Q: The target is a bacterial chorismate mutase: MELLKPYRARIDALDDKIVDLLVERAGIIAEVGHLKAREGIPAILQDRVDQVRERNAARAAEKGLDPDLVRALYAMLIQWSCDLEEQIKAEKAA
The starting binder is a nanobody, numbered sequentially along its chain: QVQLVESGGGLVQAGGSLRLSCAASGFTGIPIIDYWYRQAPGKEREWVAAIMIYVGSTRYADSVKGRFTISRDNAKNTVYLQMNSLKPEDTAVYYCNVEAISRRIRLEDYWGQGTQVTVSA

A: All structures and binding outcomes here come from computation, not measurement.

Q: In the first round, does the binder gain or lose predicted affinity with Y54→Q in CDR2 and I105→H in CDR3?

A: It loses a great deal of predicted affinity. In the starting design, Y54 lies against target E24, G27 and E31, and I105 against target W80, D83 and L84. The variant has no reliable placement. Losing hydrophobic surface may be the cause, but either substitution could be responsible. The starting design remains the parent, the best so far, on which the next round builds.

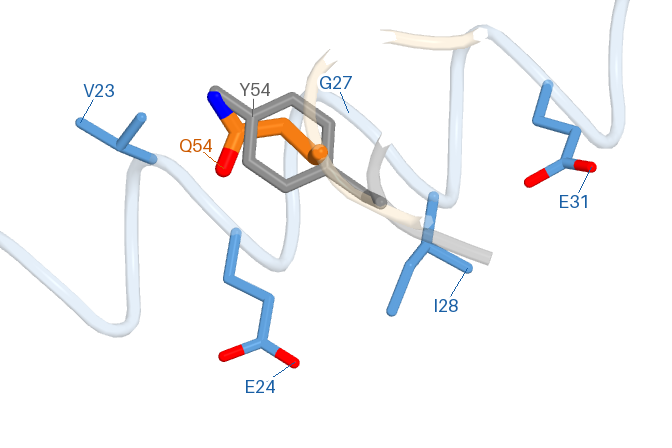
Y54→Q near target E24, G27 and E31, with the old side chain gray, the new one orange and target residues blue. Here and below, any dashes link polar atoms that lie close in one sampled model; the text goes by what most predictions agree on, which may be fewer bonds.

Q: How do I101→W and L107→Y, both in CDR3, affect modelled binding strength?

A: Modelled strength falls sharply. The parent's I101 touches target A30 and L84, while its L107 touches target I88 and E91. With both aromatics, no convincing complex emerges, so one or both sites may lack room for a ring.

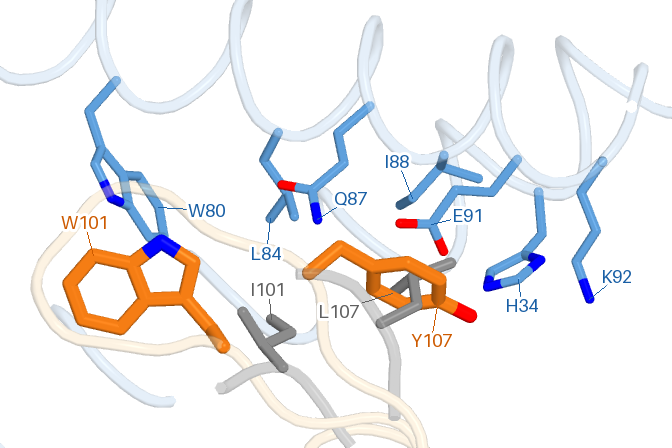
I101→W and L107→Y among target H34, L84, I88 and E91.

Q: Does a variant with V55→I in CDR2 and I105→Q outperform the parent?

A: Yes, it is predicted to bind better, and it becomes the parent. Binder I55 keeps valine's packing and backbone hydrogen bond with target E31. Binder Q105 gives up contact with target D83 but still rests on W80 and L84, adding a hydrogen bond to the W80 backbone. That bond plausibly helps, though the two substitutions cannot be credited separately.

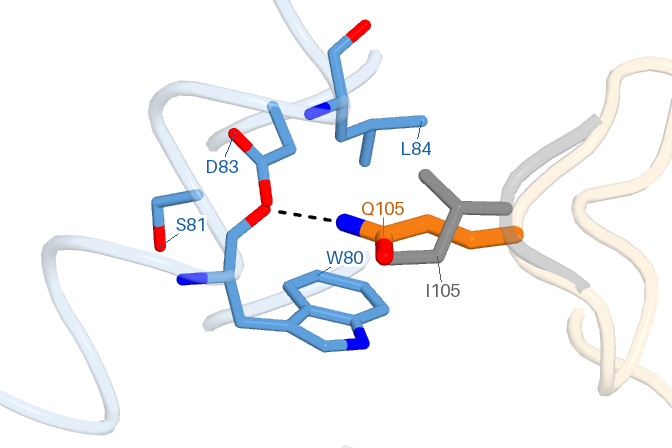
I105→Q beside target W80, D83 and L84.

Q: Does I53→V in CDR2 make the binder stickier in the predictions?

A: No, it is predicted to be about equally sticky, so the parent keeps I53. Both residues hydrogen-bond to target E31 through the backbone, which probably explains why trimming the side chain matters little.

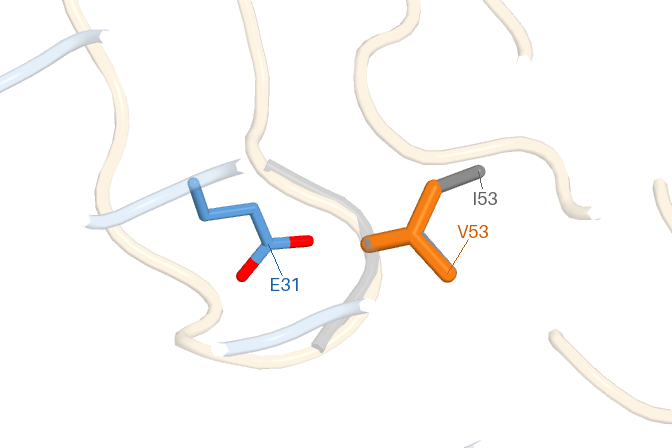
I53→V beside target E31.

Q: Is affinity expected to rise or fall with I55→L plus E99→V in CDR3?

A: It is expected to fall steeply. Binder I55 contacts target E31, while binder E99 forms a hydrogen bond with target H34 and a salt bridge with target K92. Valine can make neither side-chain interaction, which may explain why the variant finds no dependable fit, although leucine's different branching could contribute.

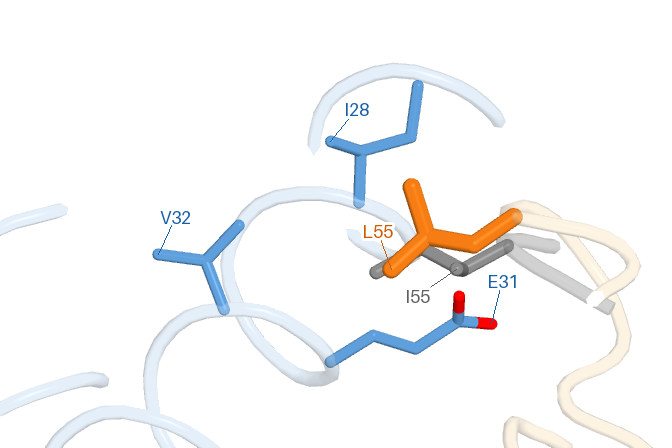
I55→L near target I28, E31 and V32.

Q: What is the impact of Y54→W with E99→Q?

A: Computed binding strength decreases greatly, and the binder's position becomes uncertain. Tryptophan enlarges the ring that lies over target G27. Glutamine can still hydrogen-bond but lacks the charge to pair with target K92. Crowding, lost charge or both could be responsible.

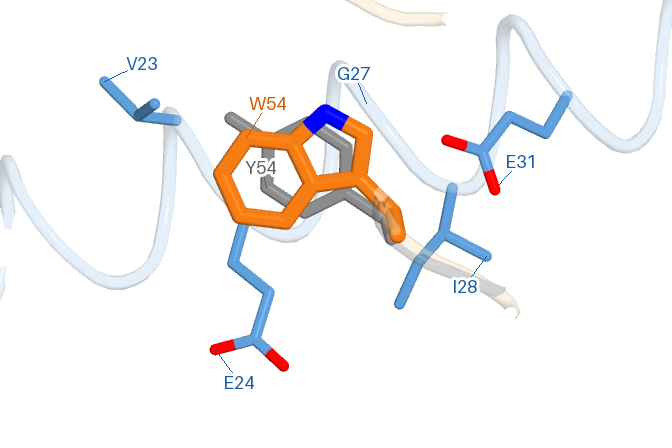
Y54→W near target E24, G27, I28 and E31.

Q: Does E99→Y together with Q105→Y beat the parent?

A: No, it is predicted to underperform badly, with no trustworthy arrangement on the target. One tyrosine removes the charge facing target K92, and the other replaces the flexible amide that reaches the backbone of target W80. Bulky rings may be unable to reproduce those polar contacts.

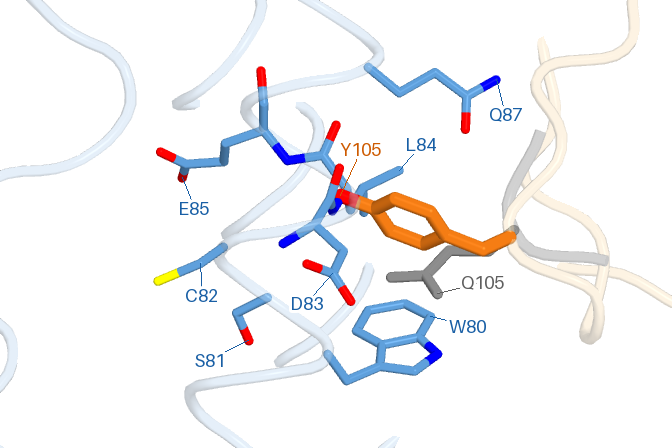
Q105→Y overlaid on the parent's pose, near target W80, D83 and L84.

Q: Is the modelled binder stickier with M52→E in CDR2?

A: Yes, it is modelled as stickier, and this variant becomes the parent. Both methionine and glutamate lie against target E31, so the substitution brings two negative charges close together. That would normally be unfavorable, and the contacts do not explain the gain.

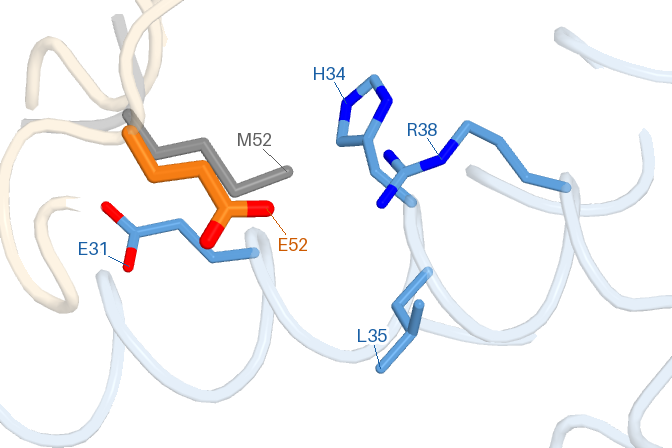
M52→E near target E31, H34 and R38.

Q: Does I101→L gain or lose predicted affinity?

A: Neither: predicted affinity is about level, and the parent stays. Leucine keeps isoleucine's contact with target L84 but loses target A30. Elsewhere, binder E99 and L107 gain packing against target H34, while binder Q105 loses its bond to the target W80 backbone and its contact with L84. These shifts may cancel out.

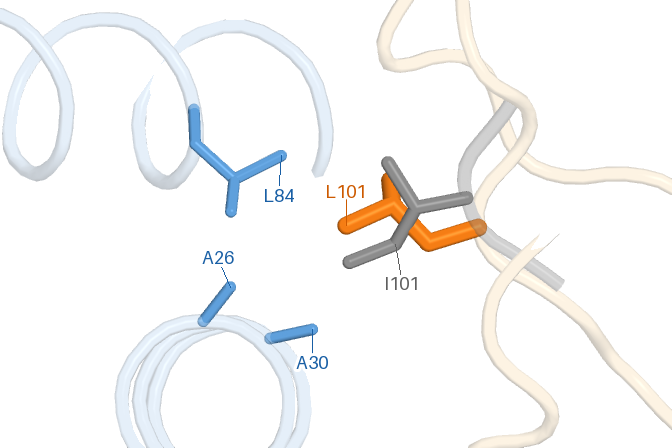
I101→L beside target A26, A30 and L84.

Q: What do E52→R and I101→M do to computed binding strength?

A: Computed strength drops sharply, leaving no credible pose. Arginine reverses the charge next to target E31, and methionine replaces a branched side chain against target A30 and L84. An opposite charge near E31 looks attractive on paper, but this pair cannot show whether it helps or harms by itself.

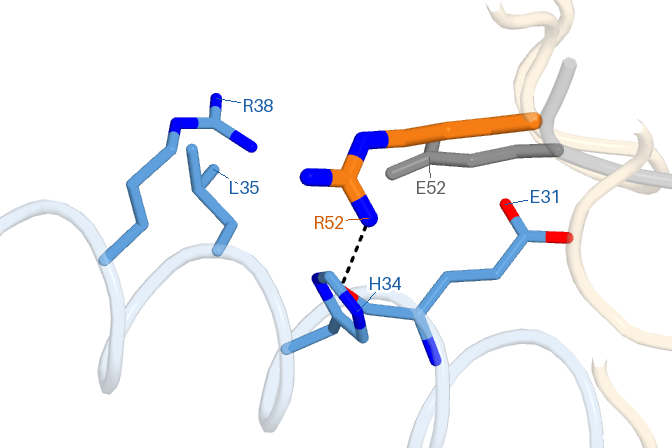
E52→R near target E31, H34 and R38.

Q: Does the variant with Q105→N and L107→I outperform the parent?

A: No, they are predicted to perform alike, so neither substitution is kept. Binder N105 retains glutamine's contacts and adds another hydrogen bond to target W80. Binder I107 stays on target I88, leaves E91 and gains a backbone hydrogen bond with Q87. Binder I101 also picks up target A26. Extra hydrogen bonds evidently need not improve a design.

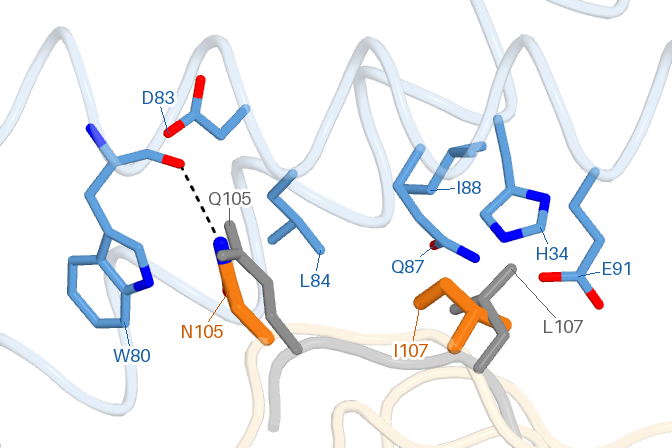
Q105→N and L107→I among target W80, L84, Q87 and I88.

Q: Is E99→D expected to make the binder stickier?

A: No, it is expected to be far less sticky, and it cannot be placed reliably. Aspartate keeps the negative charge but is one methylene shorter. Since this is the only substitution, it suggests that the binder needs glutamate's reach to engage target H34 and K92.

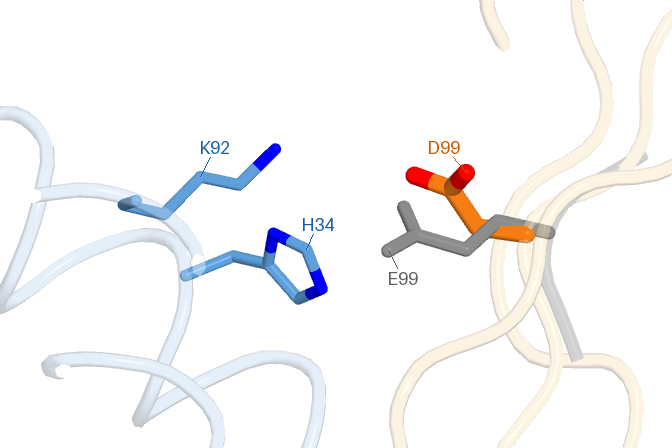
E99→D with target H34 and K92.

Q: Which way does predicted affinity move with R59→H in CDR2 and L107→G?

A: Predicted affinity drops a long way, and no clear binding mode remains. Histidine should ease the charge repulsion between binder R59 and target R38, though it may sacrifice their packing. Glycine removes the side chain that covers target I88 and E91, a plausible cost that this pair does not isolate.

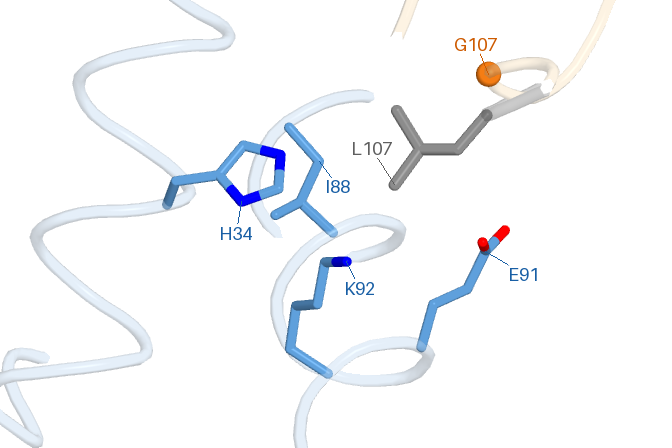
L107→G overlaid on the parent's pose, near target H34, I88 and E91.

Q: What is the effect of E52→H with R59→E?

A: Modelled binding strength decreases. Binder E59 replaces a like-charge encounter with a salt bridge to target R38, but binder H52 only grazes target E31, where glutamate sits closely. The new bridge does not make the pair an improvement, and which substitution causes the decline is unresolved.

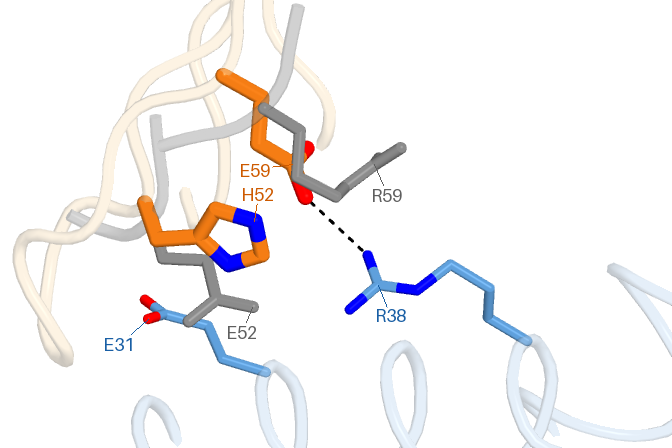
E52→H and R59→E with target E31 and R38.

Q: Does Y35→L in CDR1, combined with I55→L, do better than the parent?

A: No, it is predicted to underperform. Binder Y35 just brushes target H34, and L35 makes no lasting contact. Binder L55 keeps the parent's packing on target I28 and backbone bond with E31, and also leans on E31. These contacts offer no clear cause. Because a pose survives with L55 here, E99→V looks the likelier reason for the steep loss in the fifth round.

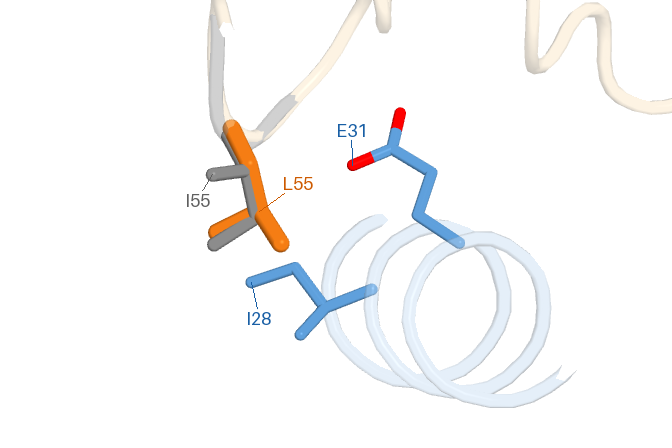
I55→L beside target I28 and E31.

Q: Do I101→Y and L107→Q make the modelled binder stickier?

A: No, it is modelled as much less sticky, without a well-defined complex. Tyrosine adds bulk where the parent meets target A30 and L84, and glutamine puts a polar group where leucine meets target I88. As in the second round, the result fits a preference for aliphatic side chains at one or both positions.

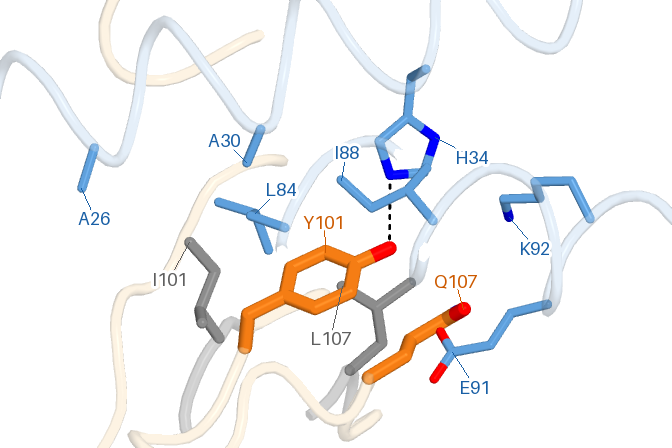
I101→Y and L107→Q among target A30, L84, I88 and E91.

Q: Is computed affinity gained or lost with I32→K in CDR1 and Y54→W?

A: Much computed affinity is lost, and the docking becomes uncertain. Lysine brings a charge to where binder I32 touches the nonpolar target A30, while tryptophan may crowd the helix around target G27. Both variants containing W54 fare poorly, but each carries a second substitution.

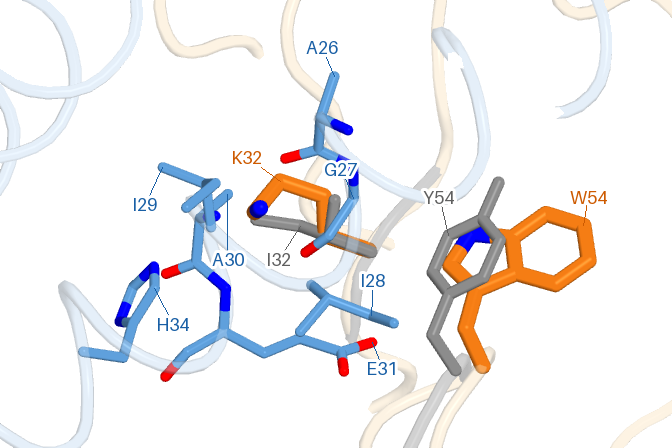
I32→K and Y54→W overlaid on the parent's pose, near target G27, A30 and E31.

Q: How does predicted binding strength respond to E52→G and I101→V?

A: Predicted strength is essentially unaffected, and the parent stands. Binder G52 hardly reaches target E31, binder V101 keeps target L84 but loses A30, and binder Y54 stops packing against E31. This suggests that neither a side chain at position 52 nor contact between position 101 and target A30 is essential.

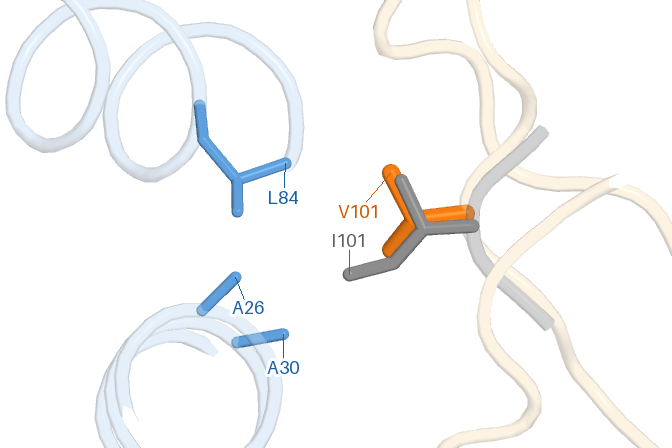
I101→V beside target A26, A30 and L84.

Q: Does I101→L with S102→G in CDR3 outperform the parent?

A: Yes, it is predicted to bind better, and both substitutions are kept. Binder L101 touches target L84 but no longer A30, and position 102 has no persistent target contact before or after. Binder Q105 gains a hydrogen bond to the backbone of target L84, and binder L107 gains contact with target H34. Since I101→L alone makes little difference, glycine appears to matter, perhaps by letting the loop settle around the leucine.

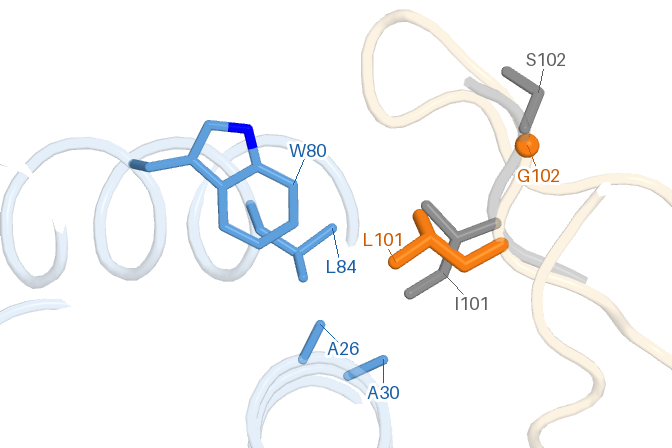
I101→L and S102→G near target A26, A30, W80 and L84.

Q: Which design is best overall?

A: The one carrying M52→E, V55→I, I101→L, S102→G and I105→Q. It is predicted to bind far better than the starting design, although confidence in its modelled interface is only moderate.
Its sequence is: QVQLVESGGGLVQAGGSLRLSCAASGFTGIPIIDYWYRQAPGKEREWVAAIEIYIGSTRYADSVKGRFTISRDNAKNTVYLQMNSLKPEDTAVYYCNVEALGRRQRLEDYWGQGTQVTVSA

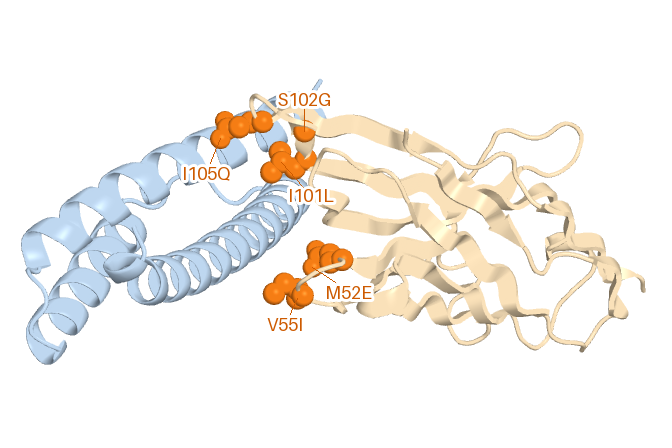
The final complex, with the target pale blue, the binder pale orange and side chains that differ from the start as orange spheres.

Q: What does this target want from a binder?

A: The predictions favor hydrophobic coverage of its helices, with a few well-placed polar groups. Binder I30, I32 and I33 cover target V23, A30 and H34. Binder Y54 lies over target G27 and its neighbors, and the backbone of binder residues 53 to 55 holds target E31. The clearest requirement is glutamate at binder position 99, reaching target H34 and K92, where even aspartate falls far short.

Elsewhere in CDR3, they favor a branched aliphatic residue at 101 against target L84, glycine at 102 alongside L101, an amide at 105 beside target W80, and leucine or isoleucine at 107 against target I88. In CDR2, glutamate at 52 improves on methionine for reasons that remain unclear.

They argue against replacing binder E99. Less firmly, because the evidence comes from paired substitutions, they also argue against replacing binder Y54, charging position 32, putting aromatics at 101, or giving up the aliphatic side chain at 107.